A binder for this site on ribosomal RNA large subunit methyltransferase H, from Rhodospirillales, had to cover hydrophobic side chains while accommodating the charged groups and loop backbone around them. Burying nonpolar surface generally helps association, but polar groups buried along with it need partners to replace the water they lose.

Target sequence: MKLIAVGKLKAGPERELLDRYCSRLRPKLEIVEVAQGRGAPAELKRREADALLAACPDNAFLVAMDEGGKLVDSRVFSSQLQGWQESGRPVCFMIGGAEGFDAAIIQRADAVFSLGKLTWPHMLVRVMLAEQLFRAQAIQMGHPYHKAGRP

Starting binder, a 73-residue minibinder: QNSSDELTPEQFELFYLSAKFLGKDEADAELKKVKNQDDLYKVILKYDLFGEIIDFLNENLTVEEVKKQIAKN

Folding the sequences together gives this model.
């Protein structure tokens, strides 16, 4: 699996949280960080979209993480992820910058998902995704990390 | 140094209250010493609370809702 994210996550507690979950993932999550765009919001978003797409494999199953995306519980997400992984296409996640995605990303995406109802700092979003991927893996394996009585 | 990566005061309070509730007595002494976002994340990491906090906040979206849920304890 691959994650392509706008912006560099600095060393610190957020990086340690990310590494905690990523070290537990099988298959490994490869993280590629692209530069934040510059300019007016429309130009900034266009530049970020170009960098994101350049890092994305042409045949990828592209999952865009967007606040306007489909919000599902962890069991549904786990089932969806399993289906994507079984498709034979490399699964690629994208996280945009502070201004969100250019329309080109949403149009290219094979799926558009949300991580929750609240707005979070962009650097924390990749930690949230890594945790959800580990939770989805735990659900697939019957691991007790995700209890049936709580999402 | 002040970036869009910082939690707002409301977001900080949501994380703090959730960590205090979910970390119970074990995390309490360290949470009392938290002064900033990095301190808070270090406690969350130490006690492995991140996933539980996100789950809790997806069900309790405001400081008022969080306080109400904690009061049921």
């Amino acid at each position: 699996m691959k994650l392509i994210a706008v912006g560099k996550l600095k060393a610190g507690p957020e990086r340690e949280l990310l590494d905690r979950y990523c070290s537990r993932l099988r298959p490994k999550l490869e993280i590629v960080e692209v530069a934040q765009g510059r300019g007016a919001p429309a130009e900034l978003k266009r530049r970020e979209a170009d960098a994101l797409l350049a890092a994305c494999p042409d045949n990828a199953f592209l999952v865009a993480m967007d606040e306007g995306g489909k919000l599902v519980d962890s069991r549904v997400f786990s089932s969806q992820l399993q289906g994507w992984q079984e498709s034979g296409r490399p699964v690629c996640f994208m996280i945009g910058g502070a201004e969100g995605f250019d329309a080109a990303i949403i149009q290219r995406a094979d799926a558009v998902f949300s991580l929750g109802k609240l707005t979070w700092p962009h650097m924390l979003v990749r930690v949230m995704l890594a945790e959800q991927l580990f939770r989805a893996q735990a659900i697939q394996m019957g691991h007790p990390y995700h209890k049936a009585g709580r999402p | 140094q002040n970036s869009s990566d910082e939690l707002t005061p409301e977001q900080f309070e949501l994380f703090y209250l959730s960590a205090k509730f979910l970390g119970k007595d074990e995390a309490d002494a360290e949470l009392k010493k938290v002064k900033n976002q990095d301190d808070l994340y270090k406690v969350i990491l130490k006690y492995d609370l991140f996933g539980e906090i996100i789950d809790f906040l997806n069900e309790n979206l405001t400081v008022e809702e969080v306080k109400k849920q904690i009061a049921k304890n």

All structures and binding outcomes described here came from computational prediction, not from measurement. At each step, one or more replacements were made in the incumbent, the best binder up to that point, and the variant was compared with it.

## Step 1: Tyr41→Arg

Tyr41, in the binder's third helix, lay against target Pro13, Glu14 and Leu124. Its replacement by arginine was computed to be strongly unfavorable, and no reliable bound arrangement emerged. Although arginine could in principle pair with a glutamate, its charge was probably a poor substitute for a ring covering proline and leucine.

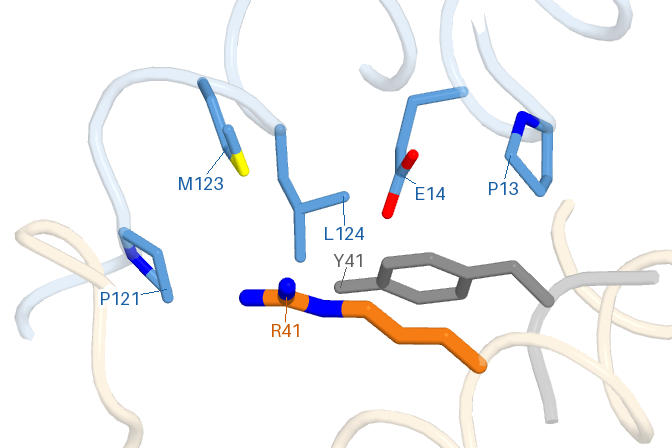
Tyr41→Arg near target Pro13, Glu14 and Leu124, with the old side chain in gray, the new one in orange and target residues in blue. Here and below, any dashes link polar atoms that lie close in one sampled model; the discussion ignores those that don't recur across predictions.

## Step 2: Asn58→Pro

Asn58, in the binder's fourth helix, only grazed target Leu115, Gly116 and Lys117. Proline here was computed to be highly unfavorable, leaving the binder's placement uncertain. Proline lacks the amide hydrogen needed within a helix, so backbone distortion was a likelier cause than the loss of such light contacts.

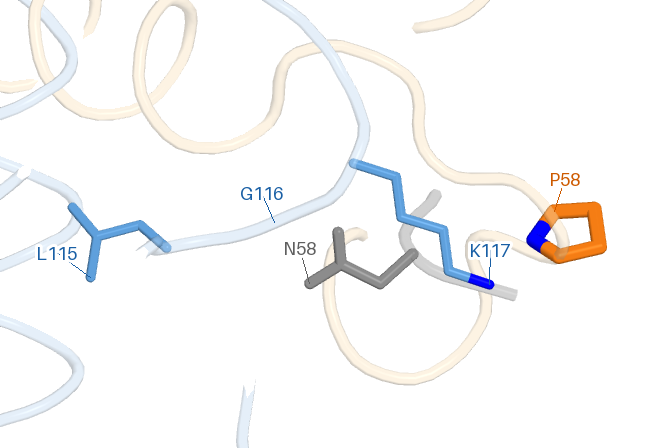
Asn58→Pro, superposed on the earlier design's pose, with target Leu115, Gly116 and Lys117.

## Step 3: Asp38→Ile

Binder Asp38, in the third helix, rested on target Pro13, close to the like charge of target Glu14. The computed effect of isoleucine was strongly unfavorable, and the complex could not be modelled with confidence. The original contacts did not explain this, since removing a repulsion and adding nonpolar surface beside proline might have been expected to help.

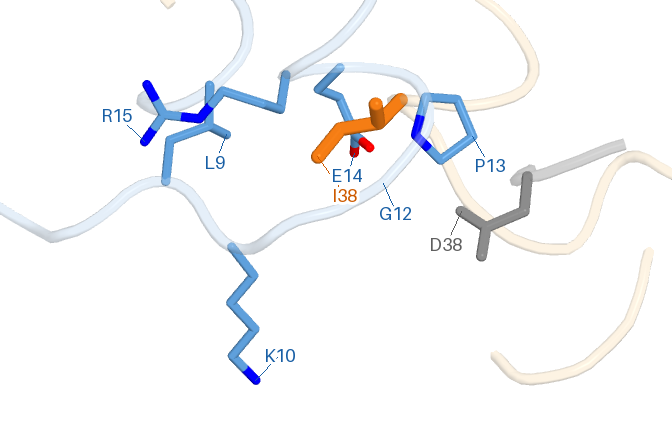
Asp38→Ile, superposed on the earlier design's pose, with target residues including Lys10, Pro13, Glu14 and Arg15.

## Step 4: Asp5→Ile/Leu45→Tyr

Asp5, in the binder's N-terminal loop, touched target Met123. Leu45, in the third helix, contacted target Glu16, Leu17 and Arg20, with a backbone hydrogen bond to the arginine. The pair of replacements was computed to be unfavorable.

Ile5 reached target Leu9, Glu14, Pro121, Met123 and Leu124, while Tyr45 retained the leucine's partners. Binder Asp48 gained a hydrogen bond to target Tyr21, but binder Lys42 left target Pro13. The bulkier Tyr45 may have shifted its helix, although neither replacement was tested alone.

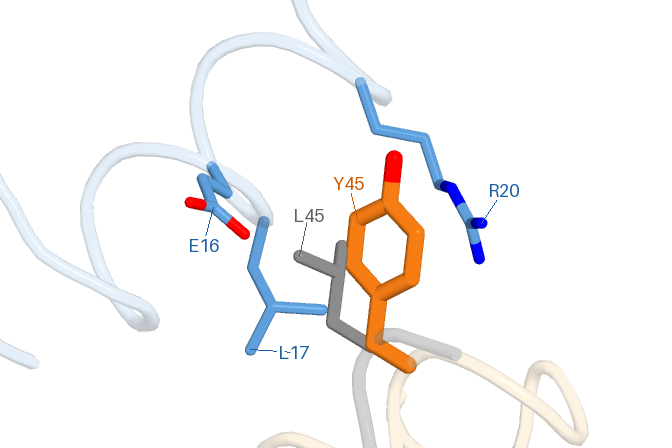
Leu45→Tyr with target Glu16, Leu17 and Arg20.

## Step 5: Leu7→Met/Tyr41→Asn

Leu7, in the binder's N-terminal loop, sat against target Pro121, and Tyr41 covered target Pro13, Glu14 and Leu124. Together, these replacements were computed to be unfavorable.

Met7 kept the proline contact. Asn41 still touched Pro13 and hydrogen-bonded to Glu14 but no longer reached Leu124, and the backbone of binder Gly51 gained a hydrogen bond to target Tyr21. Reduced nonpolar cover at position 41 would fit the arginine result, though a cost from Met7 could not be excluded.

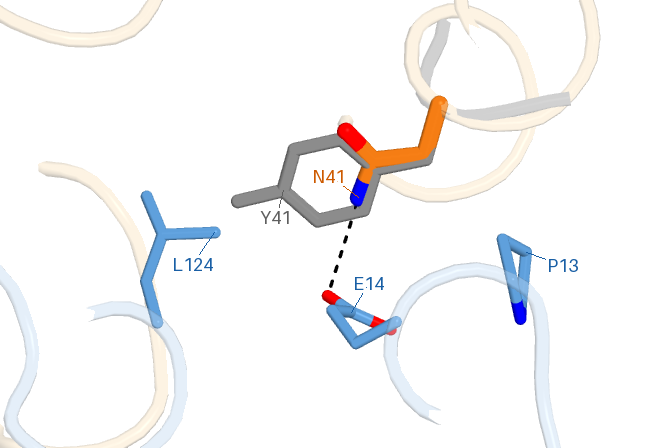
Tyr41→Asn with target Pro13, Glu14 and Leu124.

## Step 6: Glu6→Ser

Glu6, also in the binder's N-terminal loop, made only glancing contact with target Pro121. Serine was computed to be neutral, so the starting design remained the incumbent. Ser6 was similarly peripheral, and a salt bridge that appeared between binder Asp55 and target Arg150 brought no evident benefit.

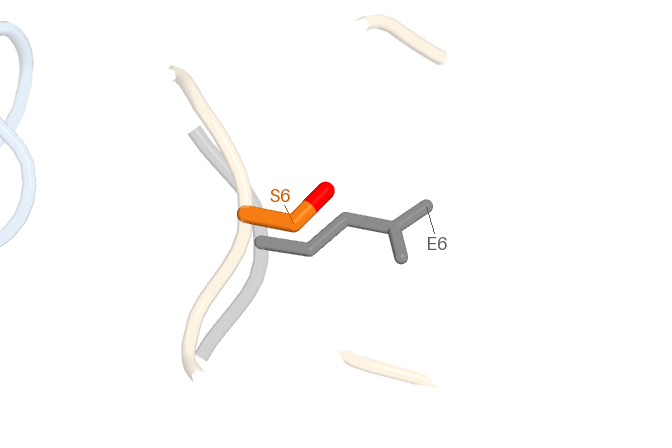
Glu6→Ser, with no target residue near enough to be drawn.

## Step 7: Asp5→Tyr

Binder Asp5, whose loop position placed it against target Met123, was replaced on its own. Tyrosine was computed to be favorable, and this variant became the incumbent.

Tyr5 hydrogen-bonded to the backbone of target Lys8 and Lys10 and lay against target Leu9, Lys10, Glu14 and Met123. Binder Ser4 also formed main-chain hydrogen bonds with target His122 and Met123. The ring probably supplied nonpolar cover while its hydroxyl anchored the loop to the target backbone, a combination unavailable to isoleucine.

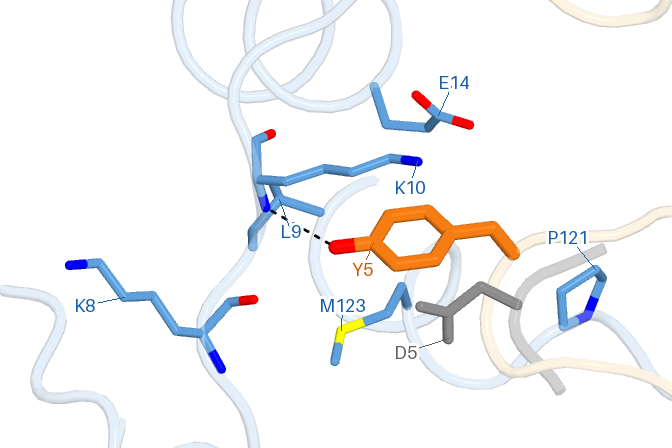
Asp5→Tyr with target Lys8, Leu9, Lys10, Glu14, Pro121 and Met123.

## Step 8: Ile54→Phe/Asn58→Trp

In the incumbent's fourth helix, Ile54 lightly touched target Met128, and Asn58 skirted target Leu115, Gly116 and Lys117. Introducing both aromatic residues was computed to make little difference, and they were not retained.

Phe54 met target Leu115, Met128 and Gln132, while Trp58 spread over target Leu71, Val72, Leu115, Gly116 and Pro151. This edge evidently had room for bulk without rewarding it. The tolerance of tryptophan also supported a backbone explanation for the earlier proline result.

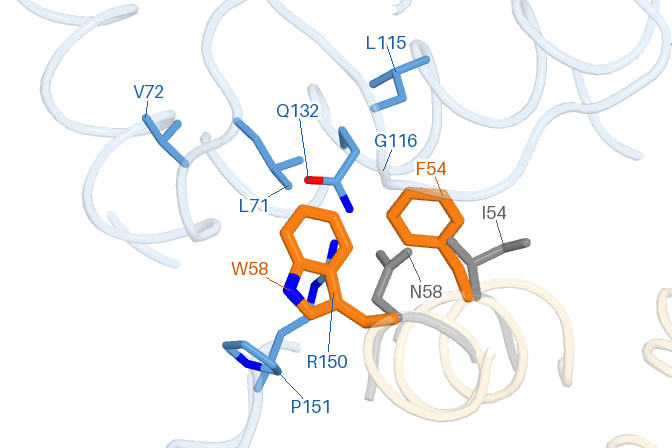
Ile54→Phe/Asn58→Trp with target residues including Leu71, Val72, Leu115, Gln132 and Pro151.

## Step 9: Glu6→Val

Binder Glu6 still lay at the fringe of target Pro121. The computed effect of valine was negligible, and the incumbent stood. Val6 was no more engaged than glutamate or serine, suggesting that side-chain chemistry mattered little here.

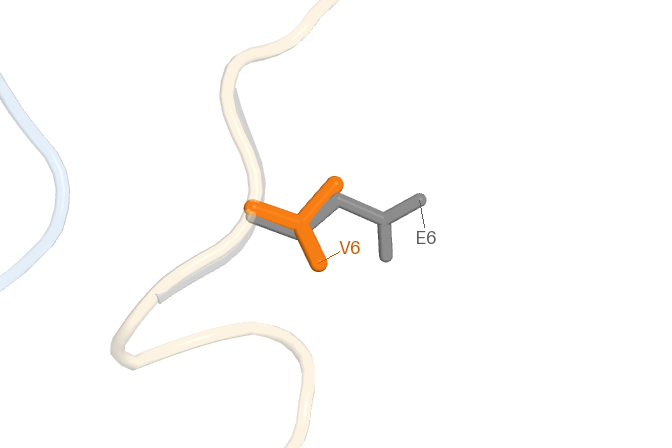
Glu6→Val, with no target residue within drawing distance.

## Step 10: Asp48→Leu

Asp48, in the loop between the binder's third and fourth helices, formed a salt bridge with target Arg20. Leucine was computed to be markedly unfavorable. It scarcely reached the arginine, and the lost charge pair probably outweighed gains elsewhere: binder Ile54 settled against target Met128, and binder Asn58 hydrogen-bonded to the backbone of target Lys117.

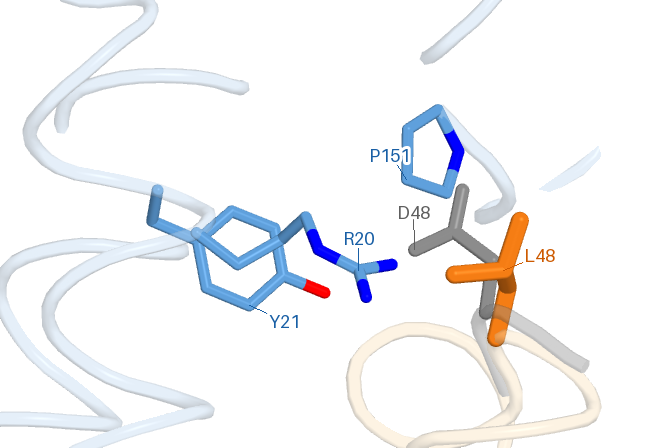
Asp48→Leu with target Arg20, Tyr21 and Pro151.

## Step 11: Leu57→Val/Lys67→Glu

Leu57, in the binder's fourth helix, leaned on target Trp120, whereas Lys67, in the fifth, had no persistent target contact. This combination was computed to be strongly unfavorable, with no dependable model of the complex. Valine, shorter and less suited to helices, may have weakened packing on the tryptophan, but the charge reversal could also have disturbed the binder.

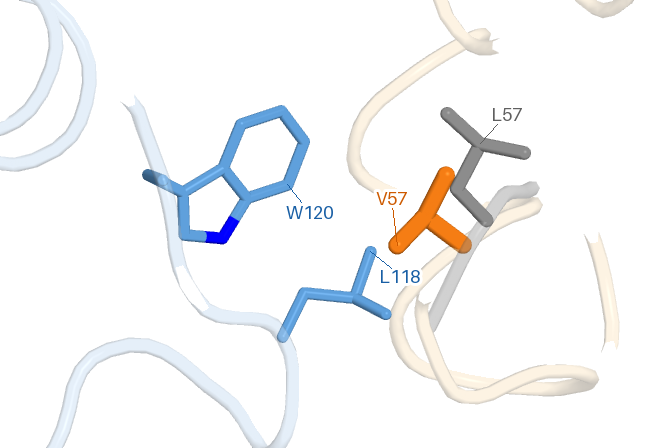
Leu57→Val with target Leu118 and Trp120.

## Step 12: Asp48→Glu

Binder Asp48, the salt-bridge partner of target Arg20, was lengthened by a methylene group. The change was computed to be essentially neutral and was not carried forward. Glu48 preserved the salt bridge, suggesting that charge mattered more than exact reach.

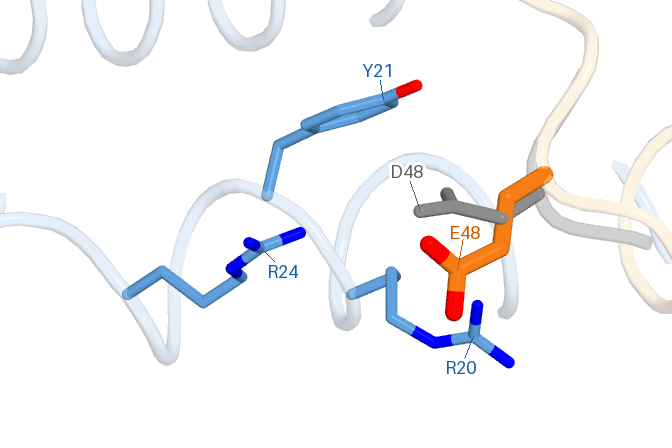
Asp48→Glu with target Arg20, Tyr21 and Arg24.

## Step 13: Asp48→Ile

The same binder aspartate, paired with target Arg20, was next replaced by isoleucine. The computed outcome was highly unfavorable, and no credible binding geometry was obtained. With both aliphatic replacements faring badly and glutamate tolerated, a need for negative charge was the simplest interpretation.

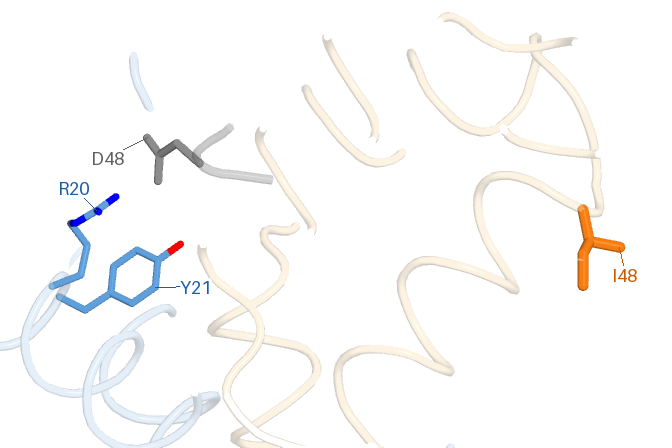
Asp48→Ile, superposed on the earlier design's pose, with target Arg20 and Tyr21.

## Step 14: Gln37→Ala

Gln37, in the binder's third helix, had hydrogen-bonded to target Glu14 in the starting design but only brushed it in the incumbent. Truncation to alanine was computed to be strongly unfavorable.

Ala37 made no lasting target contact, and the binder's N-terminal loop changed partners. Tyr5 gained a hydrogen bond to target Gln36 but lost its hold on the target's Lys8 backbone and Leu9, while Ser4 lost its main-chain bond to target Met123. The glutamine may therefore have helped position that loop.

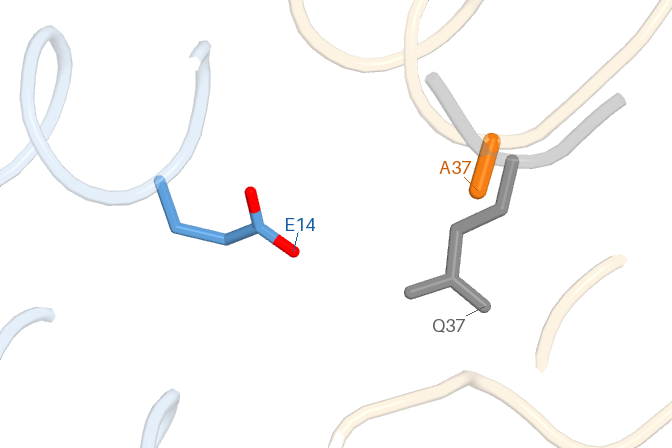
Gln37→Ala with target Glu14.

## Step 15: Ser3→Pro/Gly51→Pro

Binder Ser3, in the N-terminal loop, grazed target Pro121, and the backbone of Gly51, near the start of the fourth helix, hydrogen-bonded to target Tyr21. The double replacement was computed to be favorable, and both prolines entered the incumbent alongside Tyr5.

Pro3 lay against target Ala98 and Pro51 against target Glu131. Binder Ile54 closed onto target Met128, while binder Phe50 lost contact with target Tyr21. Proline is often well accommodated in loops and the first turn of a helix, where it may have stiffened the bound conformation. The individual contributions were not separated.

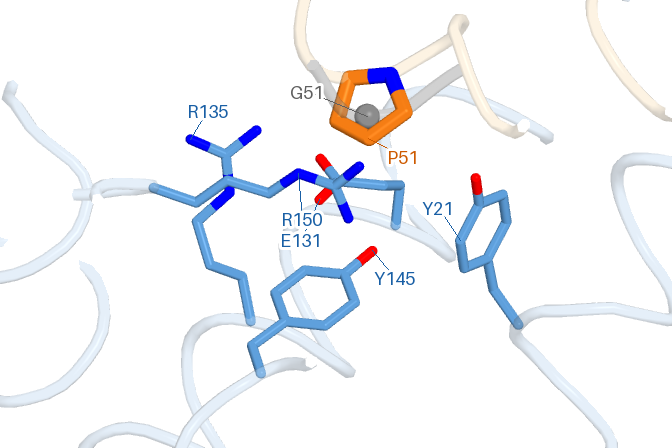
Gly51→Pro with target Tyr21, Glu131, Arg135, Tyr145 and Arg150.

## Step 16: Ser4→Asp

Binder Ser4 now hydrogen-bonded to target Gln36 and held target Met123 through both packing and a main-chain hydrogen bond. Aspartate was computed to leave binding about the same and was not adopted.

Asp4 kept these interactions and added packing and a hydrogen bond with target His122, while binder Asp55 touched target Pro151. The position probably acted largely through its backbone, which both residues could supply.

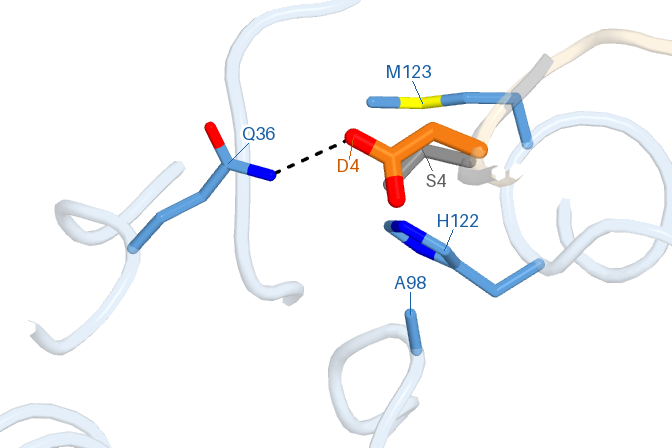
Ser4→Asp with target Gln36, Ala98, His122 and Met123.

## Step 17: Leu14→Met

Leu14, in the binder's first helix, had marginal contact with target Leu118. No appreciable change was computed for methionine, and leucine was kept. Met14 touched Leu118 just as lightly, as expected for a conservative exchange at the periphery.

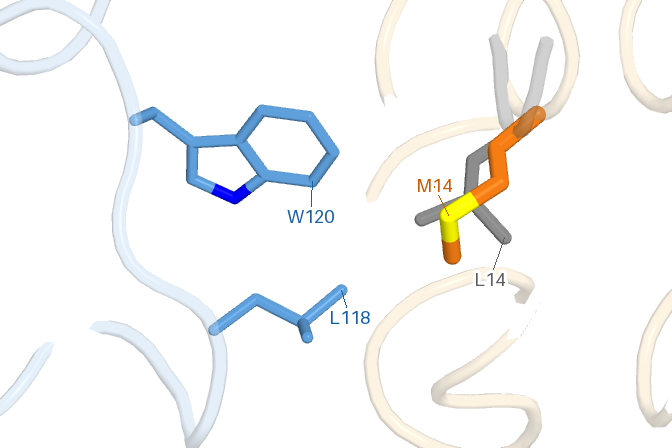
Leu14→Met with target Leu118 and Trp120.

## Step 18: Ser4→Asp/Tyr41→Leu

Binder Ser4 engaged target Gln36 and Met123, while Tyr41 spanned target Pro13, Glu14, Leu17 and Leu124. Replacing both was computed to be roughly neutral, leaving the incumbent in place.

Asp4 retained the serine's partners and added a main-chain bond to target His122. Leu41 touched only Pro13 and Glu14. Binder Lys42 and Phe50 lost contact with target Pro13 and Leu124, respectively, while binder Asp48 hydrogen-bonded to target Tyr21 and binder Asp55 met target Pro151. Since Asp4 alone had been neutral, leucine appeared tolerable in this background. Nonpolar character at position 41 thus seemed more important than the ring or reaching Leu124.

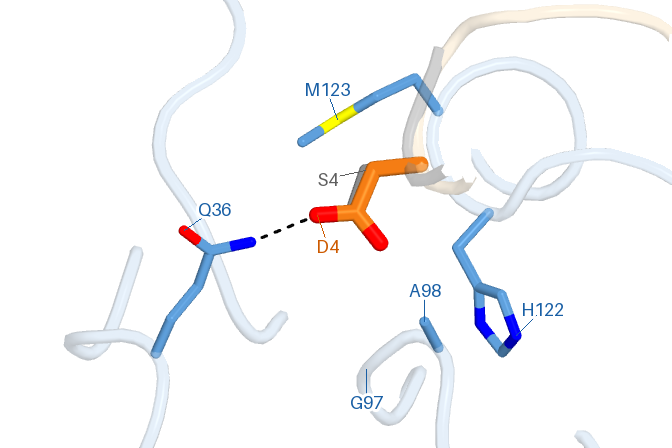
Ser4→Asp with target residues including Gln36, His122 and Met123.

## Step 19: Pro51→Met

Binder Pro51 rested against target Glu131. Its replacement by methionine was computed to be sharply unfavorable. Met51 reached target Tyr21, Glu131, Phe134 and Tyr145, and binder Phe50 regained target Tyr21, but binder Tyr41 lost target Leu124. Since glycine had also been workable here, the long side chain may have displaced the binder, possibly compounded by the loss of proline's rigidity.

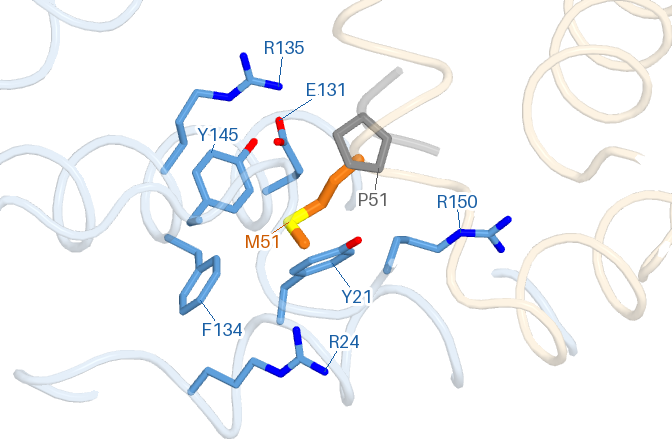
Pro51→Met with target residues including Tyr21, Glu131, Phe134 and Tyr145.

## The resulting design and the target's preferences

The best design was the incumbent from step 15, carrying Ser3→Pro/Asp5→Tyr/Gly51→Pro. Its computed binding was far more favorable than that of the starting design, and its interface was predicted with confidence.

Final binder: QNPSYELTPEQFELFYLSAKFLGKDEADAELKKVKNQDDLYKVILKYDLFPEIIDFLNENLTVEEVKKQIAKN

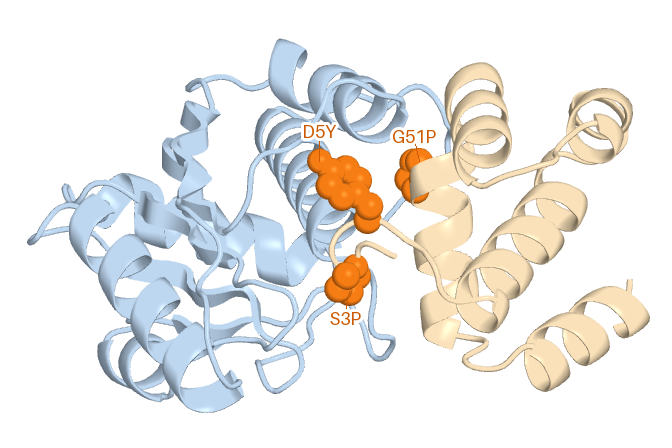
The final complex, with the target in pale blue, the binder in pale orange and side chains differing from the start as orange spheres.

The predictions favored a nonpolar center held by specific polar contacts. Binder Leu7, Phe15, Leu45, Phe50, Ile54, Leu57 and Leu61 together covered target Leu17, Leu118, Trp120, Pro121, Leu124, Val127 and Met128. Binder Gln11 hydrogen-bonded to the backbone of target Thr119, and binder Asp55 paired with target Arg135. None of these binder residues was varied alone, so their roles rested mainly on the modelled structure.

Among the tested binder positions, the predictions favored tyrosine at 5 against the target's Lys8–Lys10 loop, a sizable hydrophobic residue at 41 over target Pro13, and a carboxylate at 48 facing target Arg20. They also favored keeping Gln37 and Asp38 near target Glu14, and prolines at 3 and 51 introduced together. Positions 4, 6 and 14 accepted the alternatives tried.

The predictions argued against charged or small polar residues at 41, aliphatic residues at 48, proline within the helix at 58 and a long side chain at 51. Additional contact was not sufficient by itself: the larger residues at 54 and 58 touched more of the target without improving predicted binding.